Scientist: The residue that stands out at this site is a tyrosine on a target loop, with side chains from both binder helices gathered around it. The target is the molybdopterin synthase catalytic subunit from Permianibacter: MLAVQAENFDVAELTTSLYDAAKNVGAVATFVGIVRADAVVKALELSHYPGMSEQSLALIAGEANARWPLAAVSIIHRVGKLLPGEQIVYVGTASAHRQAALEACAYIADQLKTRAVIWKKEHLVDGTRWVEPSEQDVAVAAQWR

The starting design is a 93-residue minibinder: QKVSIEEAIEHILKMIEIIEDFLEQPENFSPSYFKRKYQRFKLVIEYMEKELKELEKDEDVDEEELEYVKKNFEILKELLKEIKKELKKKEKR

Predicted structure:
Amino acid sequence: MLAVQAENFDVAELTTSLYDAAKNVGAVATFVGIVRADAVVKALELSHYPGMSEQSLALIAGEANARWPLAAVSIIHRVGKLLPGEQIVYVGTASAHRQAALEACAYIADQLKTRAVIWKKEHLVDGTRWVEPSEQDVAVAAQWR
Amino acid sequence: QKVSIEEAIEHILKMIEIIEDFLEQPENFSPSYFKRKYQRFKLVIEYMEKELKELEKDEDVDEEELEYVKKNFEILKELLKEIKKELKKKEKR
């Protein structure tokens, strides 16, 4: 399942659906991004360009399916204004093999941070600022073969 | 999928804000990082242009609203040119 949505998601339901739908699943790996608590940041606003955002998720999921023998992949990315502690993004991968599930999940998480067509604005006590991926985030994404 | 006229203007205005913020302190970014941001903005703007062309074909779209969208899209394209100008400055150093 690939979605860009304002609504929250249920991690347990998403995770169960990864192995309910497939015959030969031996492992499921998950990543959940969460808005970090911060004394200065009051909210995280996620903006996207509809169509392009979904295409960016599909491209990354397709790359993972081509690189690893995956039974299922789910990526749910939220948009809109989120508070500290709220879920941002779910990545779930299912495979017959533990290593494939784990590596694909890590690959997808690394690619989303730099390649998803989604922008982050932090709402502070006294203003706003746009958040950019770090040079390290870009380097990590680029080092995958 | 067709974007509505209301969605188009919302997205264009937000992209203008993002690019203007990015351009406030261009010295804060390495040349390679700045180039990657330019390329990403360019791809999004090219996609927006395709959607705007589809809106122009829609007979139900109000002409005054369409003109407003097109005017702001031109502003967005000028901002992309400013990013490219700043990138050229960084590459000459």
């Amino acid at each position: 399942m690939l979605a860009v949505q304002a609504e929250n998601f249920d991690v347990a339901e998403l995770t169960t659906s990864l192995y309910d739908a497939a015959k030969n699943v031996g492992a499921v790996a998950t990543f959940v991004g969460i808005v970090r608590a911060d004394a200065v940041v009051k909210a995280l606003e996620l903006s996207h360009y509809p169509g392009m955002s979904e295409q960016s998720l599909a491209l990354i999921a397709g790359e993972a399916n081509a690189r690893w023998p995956l039974a299922a992949v789910s990526i749910i990315h939220r948009v809109g204004k989120l508070l500290p502690g709220e879920q941002i993004v779910y990545v779930g991968t299912a495979s017959a093999h533990r290593q494939a599930a784990l590596e694909a999940c890590a690959y997808i998480a690394d690619q989303l941070k730099t390649r998803a067509v989604i922008w982050k604005k932090e709402h502070l006590v006294d203003g706003t600022r746009w958040v950019e991926p770090s040079e390290q985030d870009v380097a990590v994404a680029a080092q995958w073969r | 999928q067709k974007v509505s006229i209301e969605e188009a203007i919302e997205h264009i205005l937000k992209m203008i804000e993002i690019i203007e913020d990015f351009l406030e302190q261009p010295e804060n970014f390495s040349p390679s990082y700045f180039k990657r941001k330019y390329q990403r903005f360019k791809l999004v703007i090219e996609y927006m242009e395709k959607e705007l062309k589809e809106l122009e074909k829609d007979e139900d779209v109000d002409e005054e609203e369409l003109e407003y969208v097109k005017k702001n899209f031109e502003i967005l394209k000028e901002l992309l040119k400013e990013i490219k100008k700043e990138l050229k400055k960084k590459e000459k150093r």

What are we looking at?

Colleague: Every structure and outcome here comes from computation, with nothing measured. That tyrosine is the target's Tyr49, and with Pro50, Gly51 and Met52 it forms one end of the site. The target's Val117 and Trp119 lie in the middle, and its Trp130, Glu132 and Glu135 lie beyond. Each mutant is compared with the baseline, meaning the best design so far.

Scientist: Is Y47I, in the binder's second helix, worth synthesizing for tighter binding?

Colleague: No, it is predicted to bind far worse. The binder's Tyr47 lies against the target's Tyr49, Gly51 and Met52, whereas the isoleucine mutant has no reliable placement on the target. A short, branched side chain probably cannot cover that patch as a flat ring does.

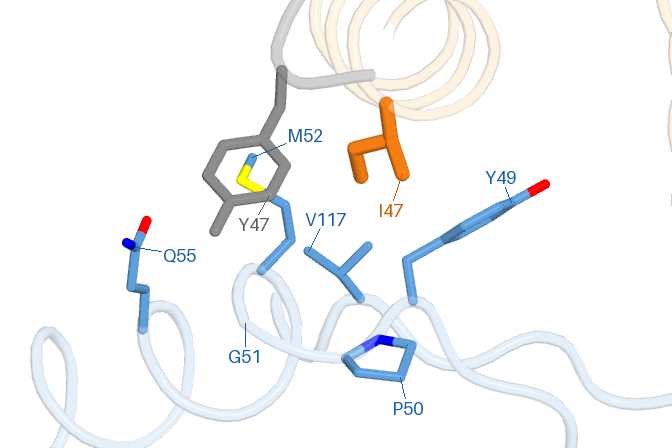
Y47I near the target's Tyr49, Gly51 and Met52, with the old side chain gray, the new one orange and target residues blue. Dashes in these pictures mark polar contacts in a single prediction; a bond that most other predictions lack is treated as absent in the text.

Scientist: Is D21Y with R40G an upgrade or a downgrade?

Colleague: A predicted downgrade. Asp21, in the binder's first helix, rests on the target's Trp130, and Arg40, in the second, on its Val117. The mutant's binding mode is uncertain. Glycine removes a side chain and tends to loosen helices, while tyrosine adds bulk, so either could be responsible.

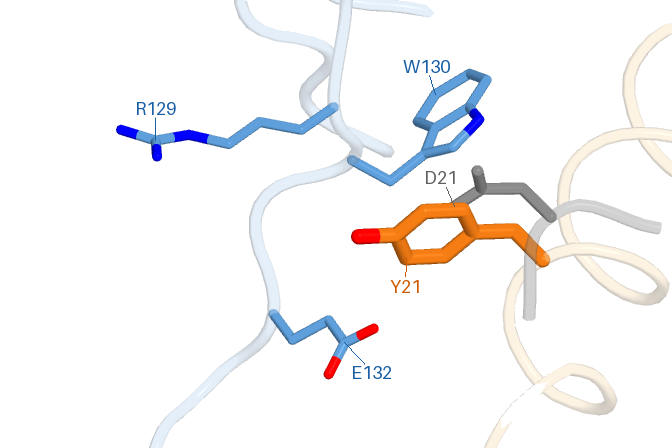
D21Y beside the target's Arg129, Trp130 and Glu132.

Scientist: Would ordering K14R with L43I give me a better binder?

Colleague: No, the prediction is an equivalent one. In the first helix, Lys14 forms a salt bridge with the target's Glu45, while arginine instead touches and hydrogen-bonds to its Ser47. Binder residue 43 only grazes the target's Met52 either way. The binder's Arg40 also gains a hydrogen bond to the target's Thr114 backbone. These polar exchanges may simply balance, and the baseline stays.

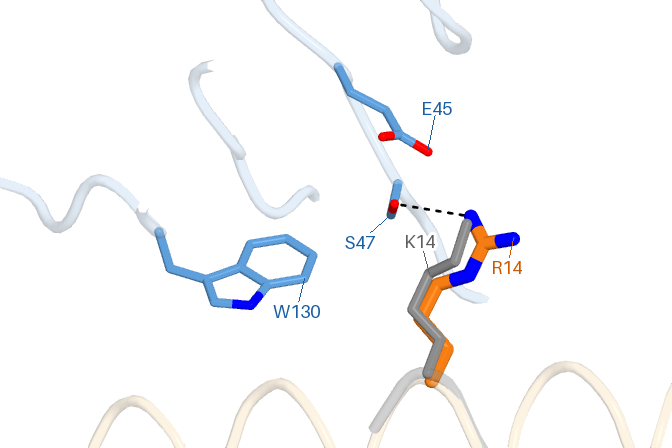
K14R beside the target's Glu45 and Ser47.

Scientist: Does H11I with M48W hurt or help?

Colleague: It hurts badly in the prediction. The binder's His11 sits on the target's Tyr49 and Pro50, and its Met48 meets Tyr49 from the other helix. With both replaced, no dependable complex emerges. Tryptophan might crowd the tyrosine, or isoleucine might suit the loop poorly, but this mutant cannot separate the two.

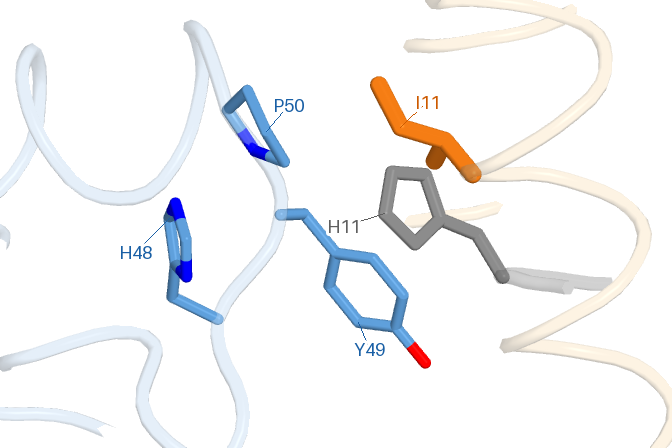
H11I beside the target's Tyr49 and Pro50.

Scientist: Does F41V strengthen the binder's hold?

Colleague: No, predicted binding stays roughly where it was. Phe41, in the second helix, only brushes the target's Trp119, and valine makes no consistent contact. The binder's Val44 also loses touch with the target's Met52. The ring seems to contribute little in this design, though the baseline keeps it.

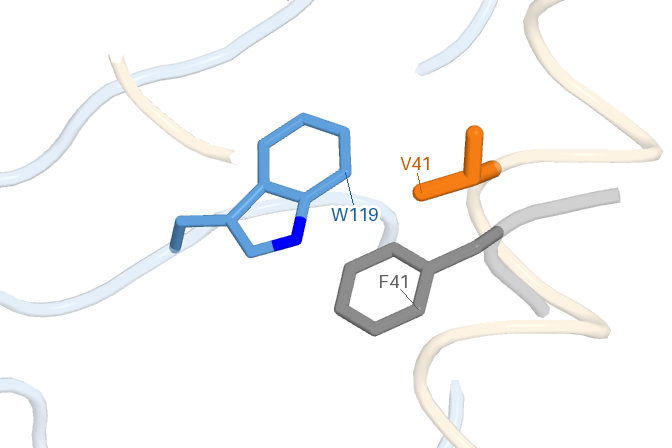
F41V near the target's Trp119.

Scientist: Does S32R with R40M affect binding?

Colleague: It seems to: predicted binding improves, and this becomes the baseline. Both lie in the second helix. Ser32 hardly reaches the target's Glu135, while arginine rests against it and forms a salt bridge. Met40 keeps the old arginine's contact with the target's Val117 and adds Trp119. A flexible, uncharged side chain plausibly suits that greasy surface, although either substitution could supply the gain.

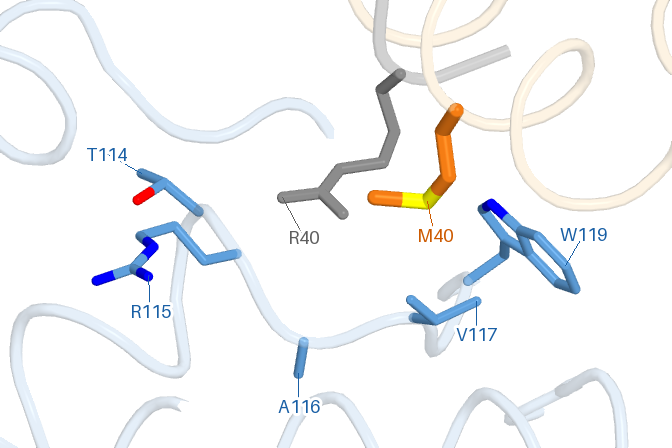
R40M beside the target's Val117 and Trp119.

Scientist: Is H11N worth synthesizing on top of those?

Colleague: Yes, likely worth it. It is predicted to bind better and is carried forward. Asparagine touches the target's Tyr49 and Pro50 just as histidine does, so the contacts don't explain the gain. A compact polar side chain may sit more comfortably against the loop.

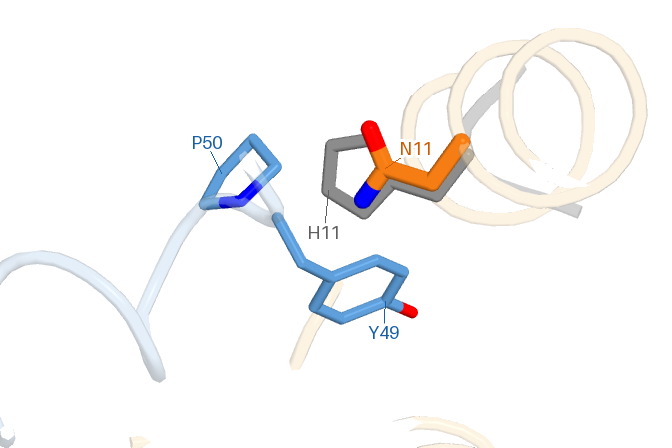
H11N against the target's Tyr49 and Pro50.

Scientist: Which way does R32N go, upgrade or downgrade?

Colleague: Neither, the prediction is a sideways move. In the current baseline, the binder's Arg32 only skims the target's Glu135 and Val138, and asparagine just skims Glu135. Arginine stays, but its charge appears dispensable here. That hints that Met40 matters more in the earlier pair, without establishing it.

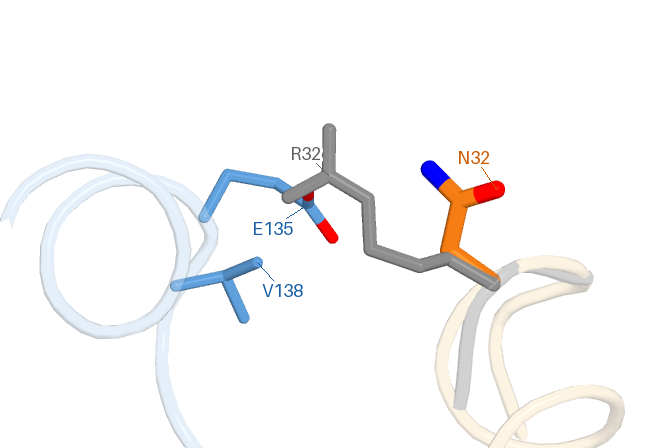
R32N near the target's Glu135 and Val138.

Scientist: Would I get a better binder by ordering D21I with M40W?

Colleague: No, a much worse one is expected. The binder's Asp21 now makes a salt bridge with the target's Lys121 and a hydrogen bond with Trp130, while Met40 covers the target's Val117 and Trp119. The mutant cannot be placed with confidence. Isoleucine can form neither polar bond, and tryptophan may be too bulky where methionine fits. Both positions change together again, so the blame remains unassigned.

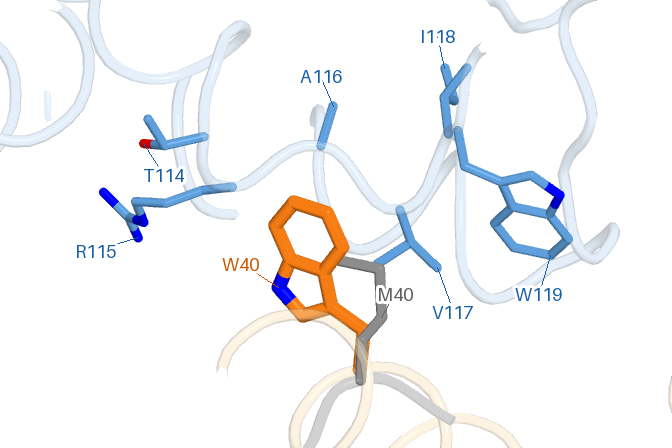
M40W beside the target's Val117 and Trp119.

Scientist: Would V44M help or hurt?

Colleague: It is predicted to hurt a great deal. Val44, in the second helix, nestles among the target's Tyr49, Met52 and Trp119. Methionine keeps Tyr49 and Met52 but loses Trp119. Both side chains are hydrophobic, so shape is the likely issue: compact valine appears to fit a space that a longer chain does not.

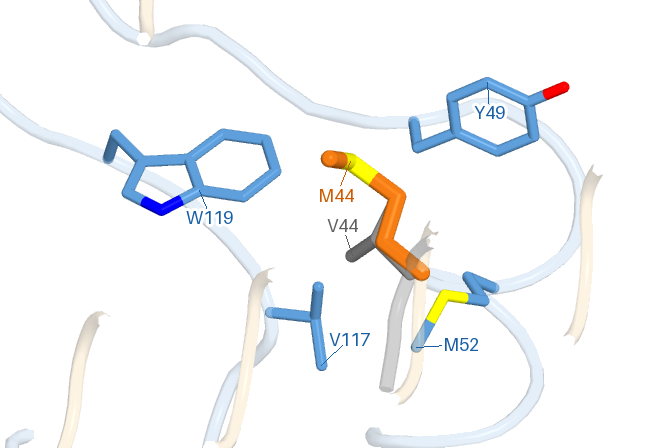
V44M among the target's Tyr49, Met52 and Trp119.

Scientist: Does the binder hold on more firmly with F22G and E51R?

Colleague: No, modelled binding gets much weaker. The binder's Phe22, in the first helix, leans on the target's Trp130, and its Glu51, in the second, touches and hydrogen-bonds to Tyr49. No convincing complex remains. Glycine removes an aromatic contact and may destabilize the helix, while arginine cannot accept a hydrogen bond as glutamate does. Either could account for it.

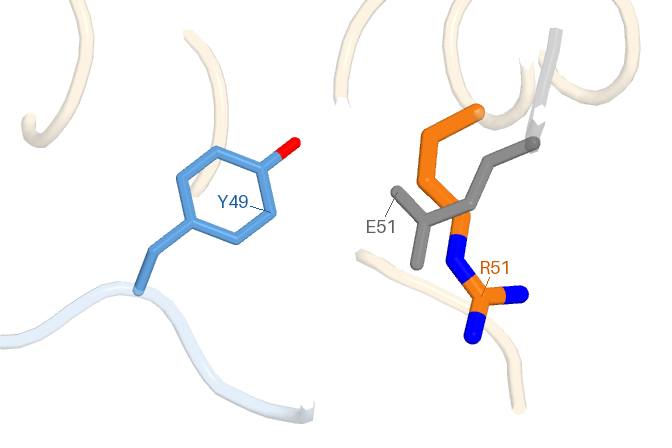
E51R beside the target's Tyr49.

Scientist: Does Y47Q have any effect on binding?

Colleague: It seems to: predicted binding weakens sharply. The binder's Tyr47 contacts the target's Tyr49 and Met52, but glutamine keeps only Met52. The binder's Asn11 also loses the target's Pro50. With both isoleucine and glutamine faring poorly on their own, this position appears to need a broad aromatic face.

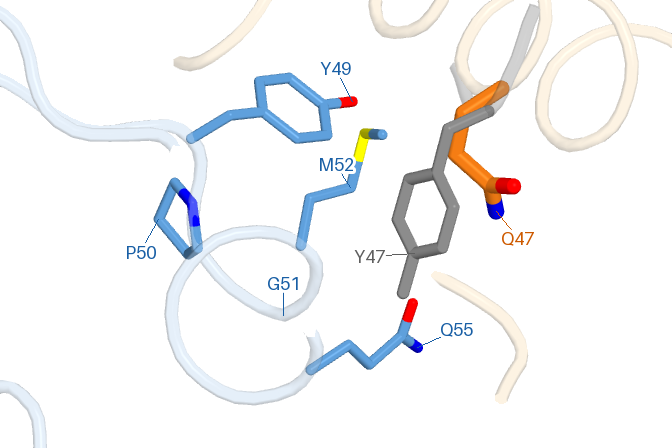
Y47Q near the target's Tyr49, Pro50 and Met52.

Scientist: What about Y33E with Y47W, is that worth making?

Colleague: Yes, it is predicted to bind far better and becomes the baseline. Trp47 keeps the target's Tyr49 and Met52 and extends over Gly51 and Gln55, consistent with a larger ring covering more of that patch. Earlier in the same helix, Tyr33 touches the target's Val131, Glu132 and Pro133 and hydrogen-bonds to the Val131 backbone, whereas Glu33 touches only Glu132.

The neighbors shift too. The binder's Ser30 loses its hydrogen bond to Glu132, but its Phe29 and Lys37 gain contact with that residue, Lys37 through a salt bridge. Tryptophan is a tempting explanation, yet neither substitution appears alone, so the credit belongs to the pair.

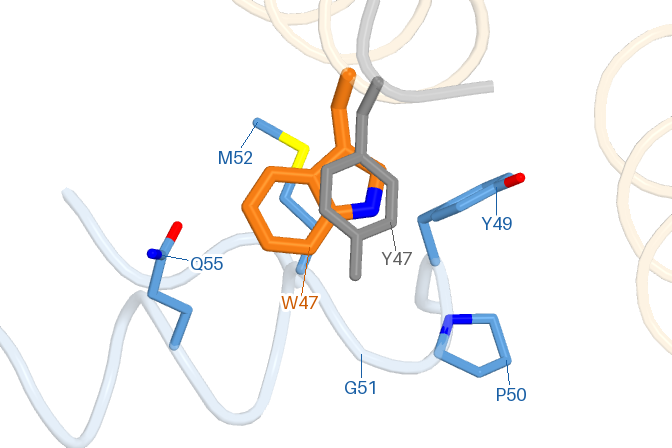
Y47W against the target's Tyr49, Gly51, Met52 and Gln55.

Scientist: Is V44A with E51D a step up or down?

Colleague: A large predicted step down. Ala44 keeps the target's Met52 and Trp119 but loses Tyr49. Asp51 retains the hydrogen bond to Tyr49 but no longer packs against it. The binder's Met15 also loses Tyr49, its Ile18 loses Trp119, and its Arg36 loses Val138.

New contacts do appear: Arg32 hydrogen-bonds to the target's Pro133 backbone, Arg36 pairs with Glu132, and Met40 reaches Ile118. They apparently cannot make up for the thinner packing around Tyr49 and Trp119, whichever shortened side chain causes it.

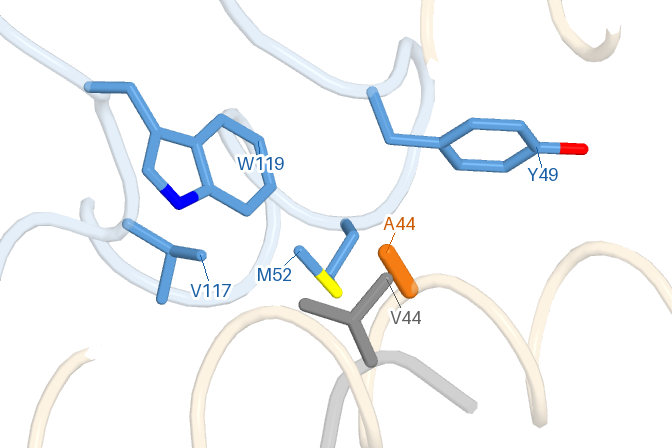
V44A among the target's Tyr49, Met52 and Trp119.

Scientist: Would ordering M48A get me a better binder?

Colleague: No, it is expected to be equivalent. Alanine still touches the target's Tyr49, as methionine does. The binder's Glu51 stops packing against Tyr49, while its Ile18 picks up the target's Ser47. Methionine's length seems unnecessary here, but with no gain it stays in the baseline.

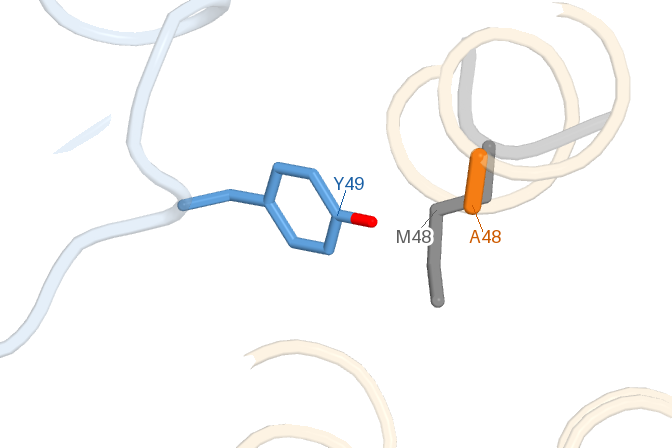
M48A beside the target's Tyr49.

Scientist: Does R32E with E51M hurt or help?

Colleague: It hurts greatly, according to the prediction. In this baseline, the binder's Arg32 forms a salt bridge with the target's Glu135, and Glu51 touches and hydrogen-bonds to Tyr49. Neither replacement keeps a stable contact. Glu32 may be repelled by Glu135, and methionine is a poor partner for a tyrosine hydroxyl. The earlier tolerance of asparagine at 32 casts suspicion on position 51, though reversing a charge is harsher than removing it.

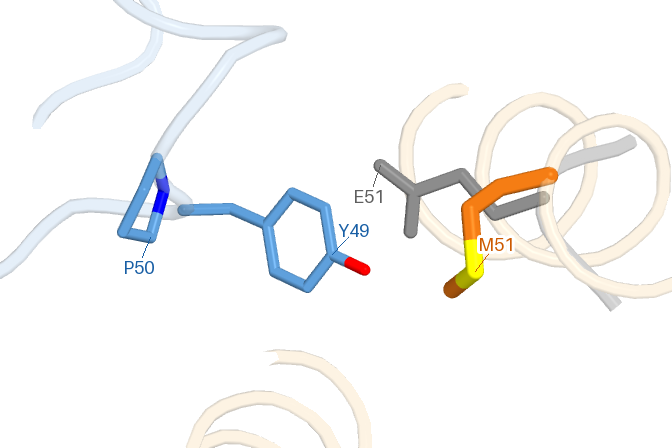
E51M near the target's Tyr49 and Pro50.

Scientist: Which design comes out best overall?

Colleague: The one carrying H11N, S32R, Y33E, R40M and Y47W. It is predicted to bind far better than the start, with a confidently modelled interface. Its sequence is: QKVSIEEAIENILKMIEIIEDFLEQPENFSPREFKRKYQMFKLVIEWMEKELKELEKDEDVDEEELEYVKKNFEILKELLKEIKKELKKKEKR

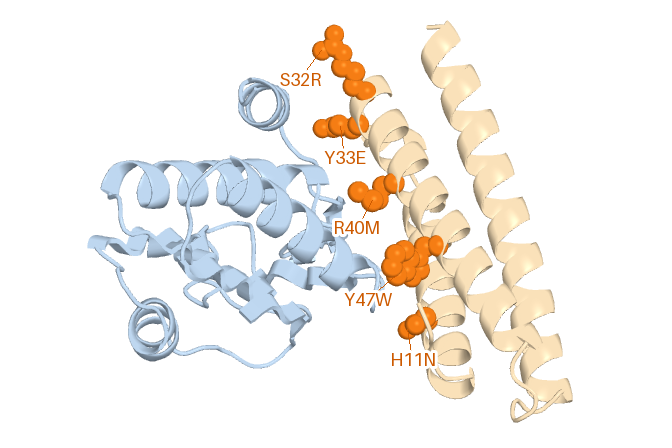
The final complex, with the target pale blue, the binder pale orange and side chains that differ from the start shown as orange spheres.

Scientist: So what does this target want from a binder?

Colleague: The predictions favor close packing around the target's Tyr49, Met52 and Trp119. On the binder, that means a large aromatic at 47, with tryptophan in the best design, compact valine at 44 and asparagine at 11. Methionine at 40 spans the target's Val117 and Trp119, with the binder's Met15 and Ile18 also covering Trp119.

Around that core, they favor keeping the binder's Glu51 bonded to Tyr49, Asp21 paired with Lys121, and Lys37 paired with Glu132 alongside Glu33. The evidence is less direct there, since positions 21, 33 and 51 change only in pairs and 37 never changes. Binder positions 32, 41 and 48 each tolerate a smaller residue.

The predictions argue most clearly against isoleucine or glutamine at 47 and methionine at 44. More tentatively, they disfavor glycine at helical contact positions, tryptophan at 40 or 48, a negative charge facing the target's Glu135, and replacing the binder's Asp21 or Glu51.